Scientist: The target is an SRPBCC family protein from an Acidimicrobiia bacterium: MRHIGTALDIDAPADRVWGLLAEFHHWTDWGVSIRRVESEALQVAPGATGRVQTVAGPWLPFRICDVVPGQFWIWDVAGIGATGHHVTPLAGGRCRVEFTAPWIAAPYLAVLRLSLRRLKRLAEAR

The starting minibinder is: MLSEKEKKKLLSMAYALFYANEAIYDADGDDDENEYYYYDDDEVYDLYDIYDRFLDALENDEDGELLREFRRYLFVFFF

Folding the sequences together gives this model.
Amino acid sequence: MRHIGTALDIDAPADRVWGLLAEFHHWTDWGVSIRRVESEALQVAPGATGRVQTVAGPWLPFRICDVVPGQFWIWDVAGIGATGHHVTPLAGGRCRVEFTAPWIAAPYLAVLRLSLRRLKRLAEAR
Amino acid sequence: MLSEKEKKKLLSMAYALFYANEAIYDADGDDDENEYYYYDDDEVYDLYDIYDRFLDALENDEDGELLREFRRYLFVFFF
Repeated sequence: MRHIGTALDIDAPADRVWGLLAEFHHWTDWGVSIRRVESEALQVAPGATGRVQTVAGPWLPFRICDVVPGQFWIWDVAGIGATGHHVTPLAGGRCRVEFTAPWIAAPYLAVLRLSLRRLKRLAEAR
Repeated sequence: MLSEKEKKKLLSMAYALFYANEAIYDADGDDDENEYYYYDDDEVYDLYDIYDRFLDALENDEDGELLREFRRYLFVFFF
């Protein structure tokens, strides 16, 4: 299936941003659609499972699919291929982060963009 | 197989979500210099071009296969 995405450059090291993306307890700080997250794992790993509560209220099960540490991870939610999350180091201690979704979820781009901007603000704040 | 009524409902929802996206995009402004949108491995910088292609594909979905797939994603992504 074709994929779409949105990206931002972040004025923070890639490894710092990766921590915010990969550690489950940080998800509610940047994921605009996530109210709560529960998992026996602490961070993304291939095959790790859990559940997320959406802001609308329902809990949905998730499974982490592919992970390349420091670079990207993707997941399934409720048995459907969901979003992808990519980090690329840039010069000067900066990085580029891209959030992707299946093309059929094109209307979700705005949600991804808002989440990405929150991540940028979170990573650049101290 | 989707009925004509259900096809029209799904198309109407797709248009409603497009307009909601447009409102969010306009309200957010251009605070950052590096904002990208992709389509089928090509770089596409215009969000409206992505939505035009998306809506056109759903409107021309004679077999209803794409509309059924869109219905699956509505539950996960929007509810």

Colleague: All structures and outcomes here are computed, not measured, with each effect drawn from a comparison of predicted interfaces.

Scientist: What does Tyr38→Met + Phe54→His + Ala57→Glu do to the binder?

Colleague: The predicted effect is negative. His54 keeps the old packing and adds a hydrogen bond to the backbone of target Ile104, while Glu57 still meets target Trp103. Met38, however, loses the backbone pairing with target strand residue Gly5, which may outweigh the new bond.

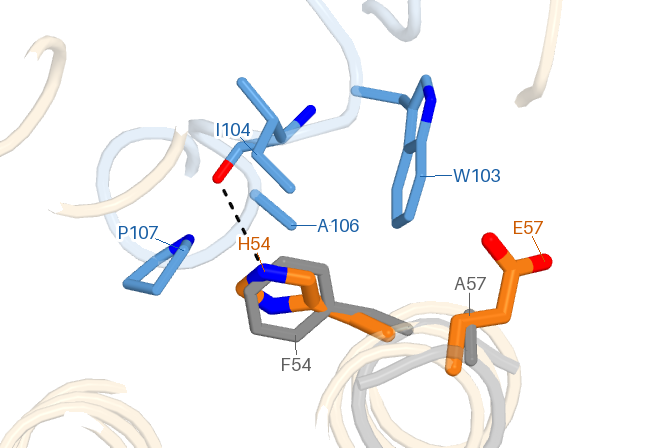
Phe54→His + Ala57→Glu, old side chains gray and new ones orange, with target Trp103, Ile104, Ala106 and Pro107 in blue. Dashes in these pictures mark polar contacts in a single prediction; the text follows the consensus of the predictions, so the two can differ.

Scientist: And Leu17→Pro + Ile50→Tyr + Phe78→Ile?

Colleague: A large predicted loss. The parent's residues cover target Pro107, Tyr108 and Leu109, but the mutant cannot be placed reliably. Proline may disrupt the binder's first helix, though its effect isn't isolated.

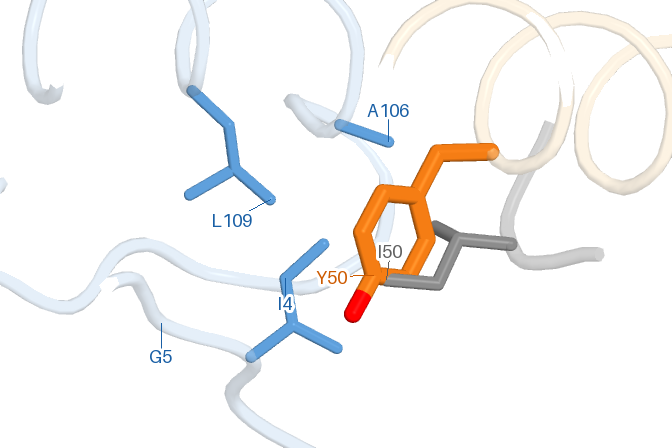
Ile50→Tyr, with target Ile4, Gly5, Ala106 and Leu109.

Scientist: What about Asp31→Glu + Phe54→Tyr + Leu66→Phe?

Colleague: The calculation disfavors it. Glu31 drops the salt bridge to target Arg117. Tyr54 hydrogen-bonds to the backbone of target Ile104 but leaves Ala106 and Pro107, while Phe66 keeps leucine's partners. The added bond apparently cannot repay those losses.

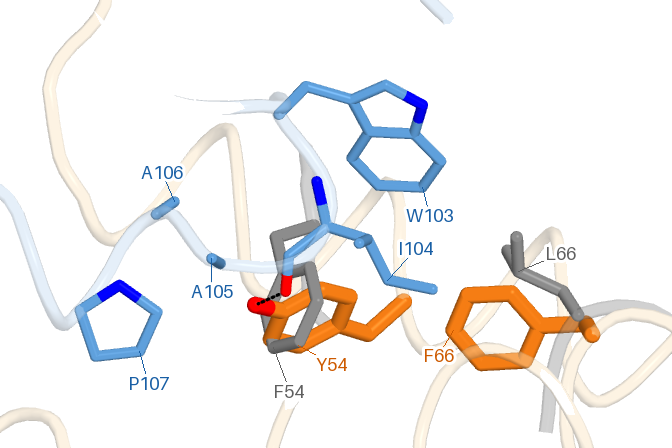
Phe54→Tyr + Leu66→Phe near target Trp103 through Pro107, with the old binder overlaid on the new pose.

Scientist: How does Asn21→Met + Tyr39→Leu fare?

Colleague: It is favored by the calculation and becomes the parent. Met21 gives up a hydrogen bond but still lies against target Pro107 and Ala110, a nonpolar patch that plausibly suits it better. Leu39 retains target Trp103 and also reaches Arg2. Either substitution could be responsible.

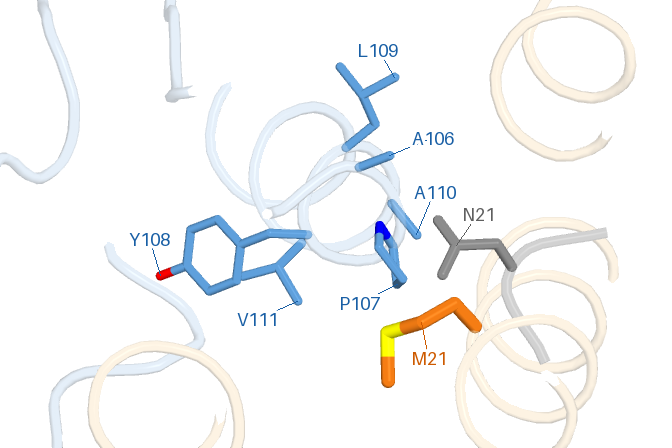
Asn21→Met, with target Ala106 through Val111.

Scientist: On that parent, Asp32→Tyr + Tyr51→Met?

Colleague: The predicted effect is strongly negative. Tyr32 forfeits a salt bridge to target Lys120, and Met51 loses both contact with target Ala106 and the hydrogen bond to Pro107's backbone. The binder shifts, suggesting that these polar links help position it.

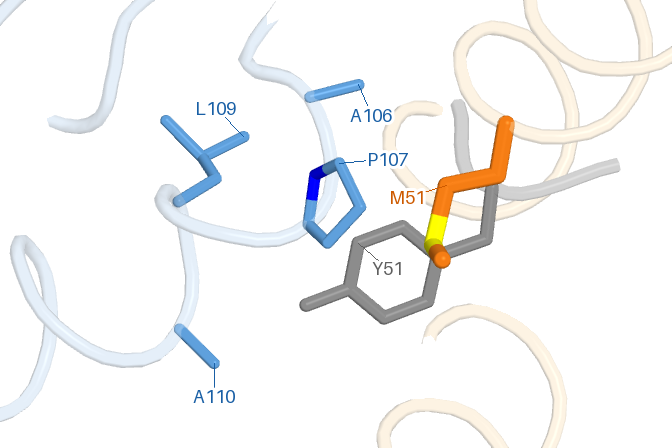
Tyr51→Met, with target Ala106, Pro107, Leu109 and Ala110.

Scientist: What happens with Tyr73→Glu + Phe78→Leu + Phe79→Tyr?

Colleague: It is predicted to be highly deleterious, with no dependable pose. In the parent, Tyr73 rests on target Ile80, Pro102 and Ile104, Phe78 meets target Pro107 and Tyr108, and Phe79 only grazes the surface. Putting glutamate among nonpolar neighbors is one plausible cause.

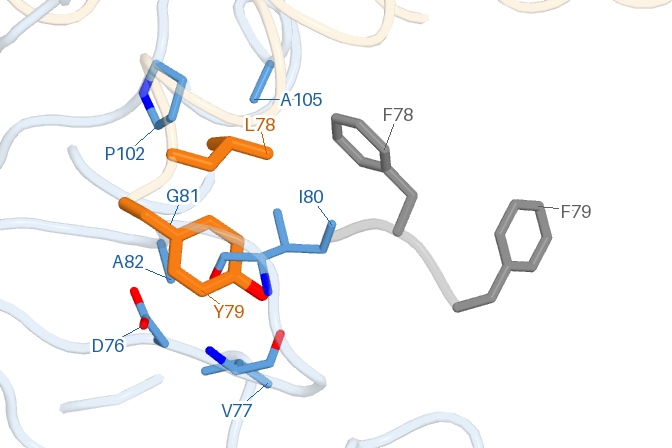
Phe78→Leu + Phe79→Tyr overlaid on the parent's pose, with target Val77, Ile80 and Pro102.

Scientist: And Tyr36→Phe + Tyr38→Phe + Val76→Leu?

Colleague: A predicted gain, and all three are kept. The binder's loop rearranges: Phe36 settles against target Thr6, Leu109 and Arg113, and Phe38 against target Arg2, Ile4 and Trp103. Shedding the hydroxyls may let these rings occupy less polar surroundings. Leu76 trades target Val77 and Ile80 for Tyr108.

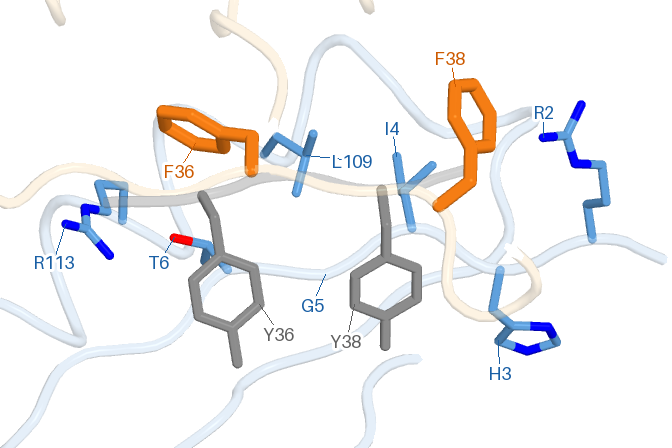
Tyr36→Phe + Tyr38→Phe, with target Arg2 through Thr6, Leu109 and Arg113.

Scientist: What about Tyr37→Phe + Glu69→Arg?

Colleague: The calculation strongly disfavors it, and the placement becomes uncertain. The parent's Tyr37 pairs with the backbone of target Gly5 and hydrogen-bonds to Glu98. Removing its hydroxyl could break the latter bond, but the charge reversal beside target Met1 and Ile104 may matter too.

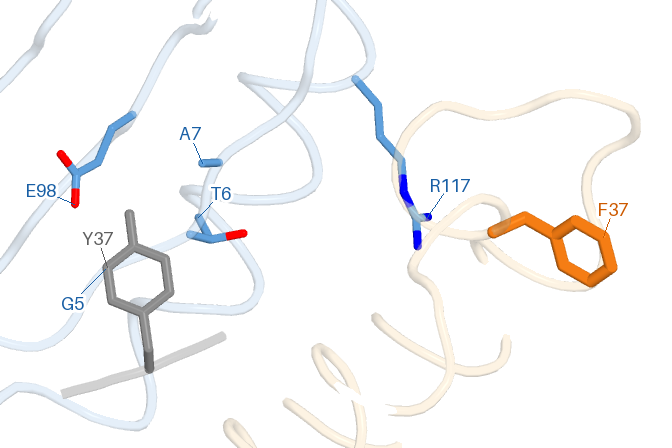
Tyr37→Phe overlaid on the parent's pose, with target Gly5, Thr6, Ala7 and Glu98.

Scientist: How about Leu17→Trp + Leu47→Ile + Tyr51→Lys + Phe54→Met?

Colleague: This mutant is predicted to be beneficial and takes over as parent. Trp17 stays on target Pro107, Ile47 keeps target Leu109 but not Ala110, and flexible Met54 preserves all of phenylalanine's partners. Lys51 abandons tyrosine's packing and hydrogen bond. New contacts from binder Phe36 and Ile50 to target Ile4 might compensate, though the explanation is unclear.

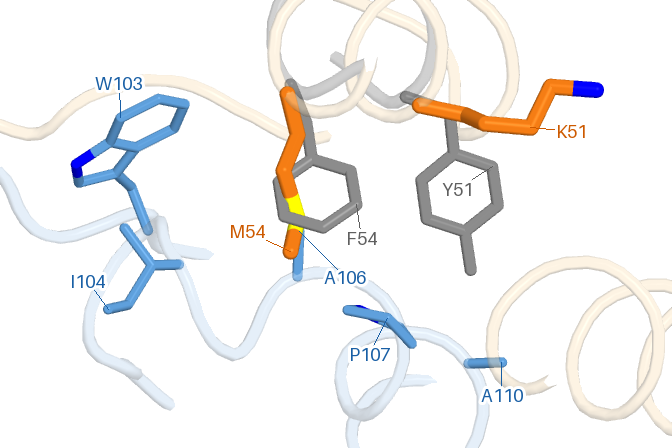
Tyr51→Lys + Phe54→Met, with target Trp103, Ile104, Ala106 and Pro107.

Scientist: Next, Asp41→Glu + Arg72→Tyr + Tyr73→Trp?

Colleague: That gives a predicted loss. Glu41 maintains the salt bridge to target Arg2, and Tyr72 stays on target Ile80. Trp73 exchanges Ile80 for target Ala82, while contacts with target Met1, Val77 and Trp103 drop elsewhere, perhaps because the bulkier rings displace the binder's third helix.

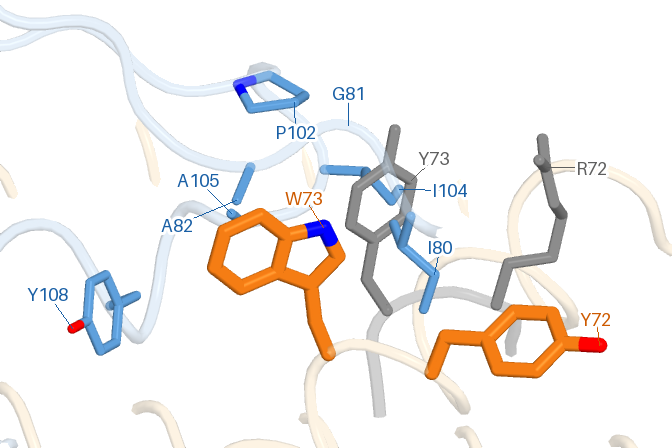
Arg72→Tyr + Tyr73→Trp, with target Ile80, Ala82, Pro102 and Ile104.

Scientist: And Tyr25→Phe + Glu69→Ala + Phe70→Arg?

Colleague: It is heavily disfavored by the calculation. Phe25 keeps its partners, but Ala69 loses target Met1, and Arg70 puts a charge against nonpolar target Ile104. That mismatch may unsettle the patch, since binder Met54 also leaves target Ala106 and Pro107.

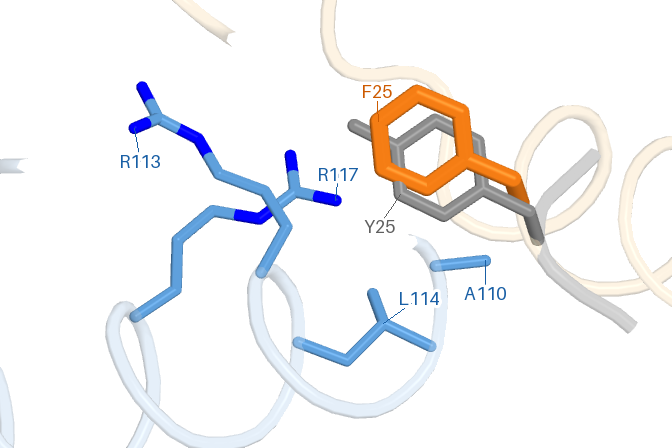
Tyr25→Phe, with target Ala110, Arg113, Leu114 and Arg117.

Scientist: What does Phe18→Ala + Asp30→Gln do?

Colleague: It is predicted to be roughly neutral, so the parent stays. Ala18 retains target Pro107 but loses Ala106, and Gln30 gives up a salt bridge to target Arg117. A new bridge from binder Glu35 to target Arg113 may help offset this.

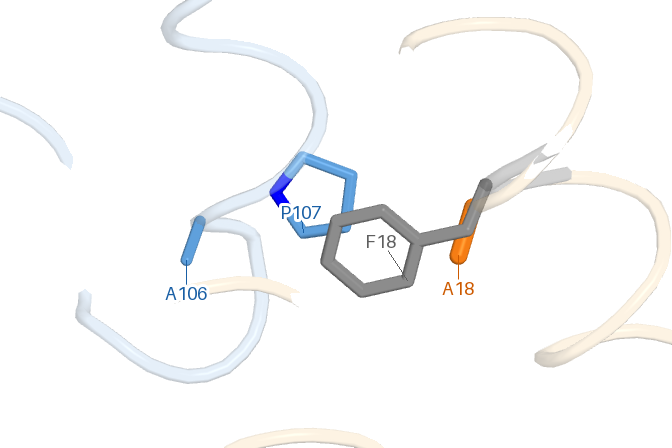
Phe18→Ala, with target Ala106 and Pro107.

Scientist: And Glu22→Ile + Asp30→Gln + Glu35→Pro?

Colleague: The predicted effect is positive, and all three carry forward. Pro35 preserves the backbone hydrogen bond to target Thr6 and adds packing against Arg113, possibly while stiffening the loop. Gln30 now leans on target Arg117 in place of the salt bridge. Position 22 has no lasting contact before or after, and no substitution can be credited alone.

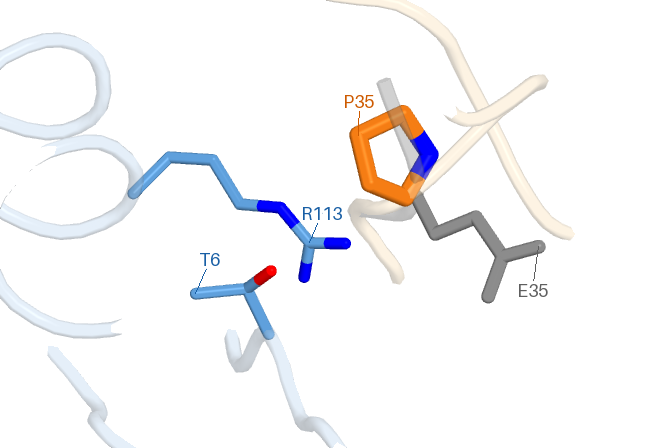
Glu35→Pro, with target Thr6 and Arg113.

Scientist: How does Asp28→Arg + Leu39→Phe + Tyr73→Phe compare?

Colleague: The predicted loss is large. Arg28 loses the salt bridge to target Arg117 and sits near Arg118, where repulsion is likely. Phe73 keeps tyrosine's packing but lacks its hydrogen bond to the backbone of target Gly81. Phe39 still pairs with target His3, trading Ile4 for Glu98.

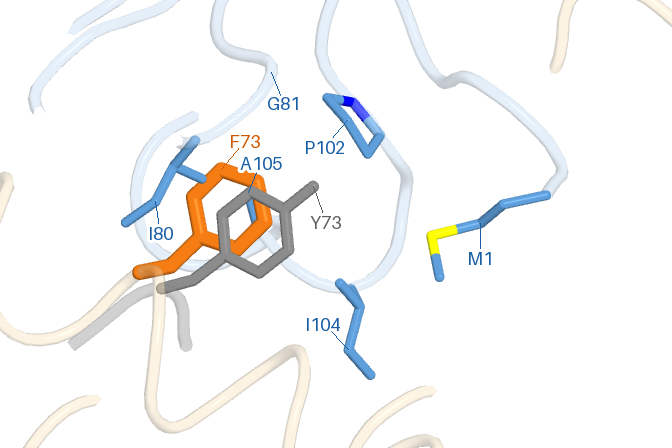
Tyr73→Phe, with target Ile80, Gly81, Pro102 and Ile104.

Scientist: What about Tyr37→Trp + Phe38→Val + Arg53→Phe?

Colleague: It is predicted to be deleterious. Trp37 preserves tyrosine's hydrogen bonds, and position 53 still only brushes target Trp103. The smaller Val38 holds target Ile4 but loses Arg2 and Trp103, and binder Asp40 loses its salt bridge, suggesting a less well seated loop.

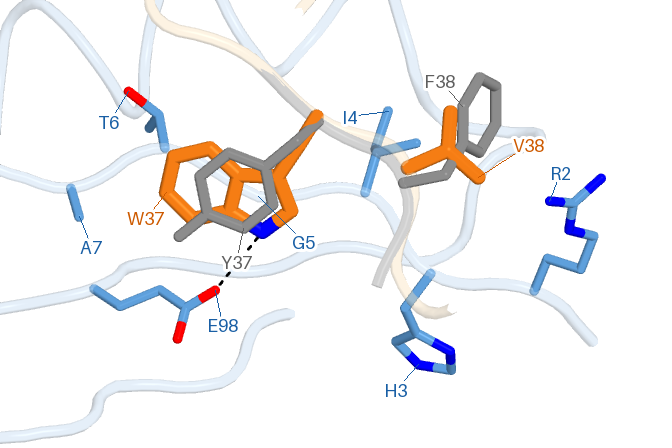
Tyr37→Trp + Phe38→Val, with target Arg2 through Ala7 and Glu98.

Scientist: And Asp32→Leu + Leu66→Phe?

Colleague: The predicted effect is sharply negative, leaving no trustworthy pose. Leucine cannot replace Asp32's salt bridges to target Arg113 and Arg117. Phe66 might also crowd target Trp103 and Ile104; both mutants containing it are disfavored, but neither isolates it.

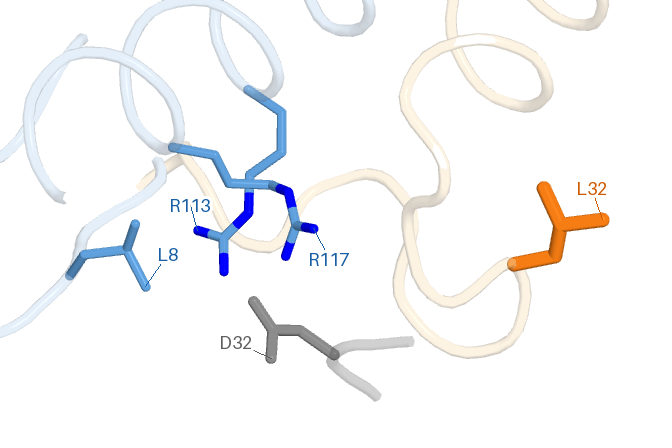
Asp32→Leu overlaid on the parent's pose, with target Leu8, Arg113 and Arg117.

Scientist: Which design comes out best overall?

Colleague: The parent completed by Glu22→Ile + Asp30→Gln + Glu35→Pro, with a confidently modelled interface and a large predicted gain over the start: MLSEKEKKKLLSMAYAWFYAMIAIYDADGQDDENPFYFLDDDEVYDIYDIKDRMLDALENDEDGELLREFRRYLFLFFF

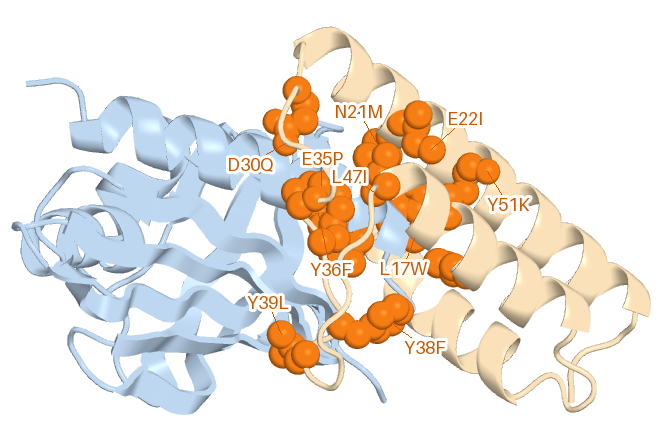
The final complex, with the target pale blue, the binder pale orange and side chains that differ from the start as orange spheres.

Scientist: So what does this target want from a binder?

Colleague: The predictions favor nonpolar coverage of target Trp103, Ile104, Ala106 and Pro107, supplied by binder Trp17, Met21, Met54, Leu66 and Phe70. Beside them, binder Tyr73 combines ring packing with a hydrogen bond to target Gly81.

Along the target's first strand, they favor a loop making backbone hydrogen bonds through Pro35, Tyr37 and Leu39, with phenylalanines at 36 and 38 and a side chain at 37 that can donate a hydrogen bond to target Glu98. They also favor acidic binder residues at 28 and 32, facing the target's Arg113 and Arg117 patch, and at 40 and 41, facing target Arg2.

They disfavor mutants that remove the acid at binder position 28 or 32, put a charge at 70 or 73, lose the ring at 38, or place proline at helical position 17. Because every mutant combines substitutions, these individual preferences remain inferences.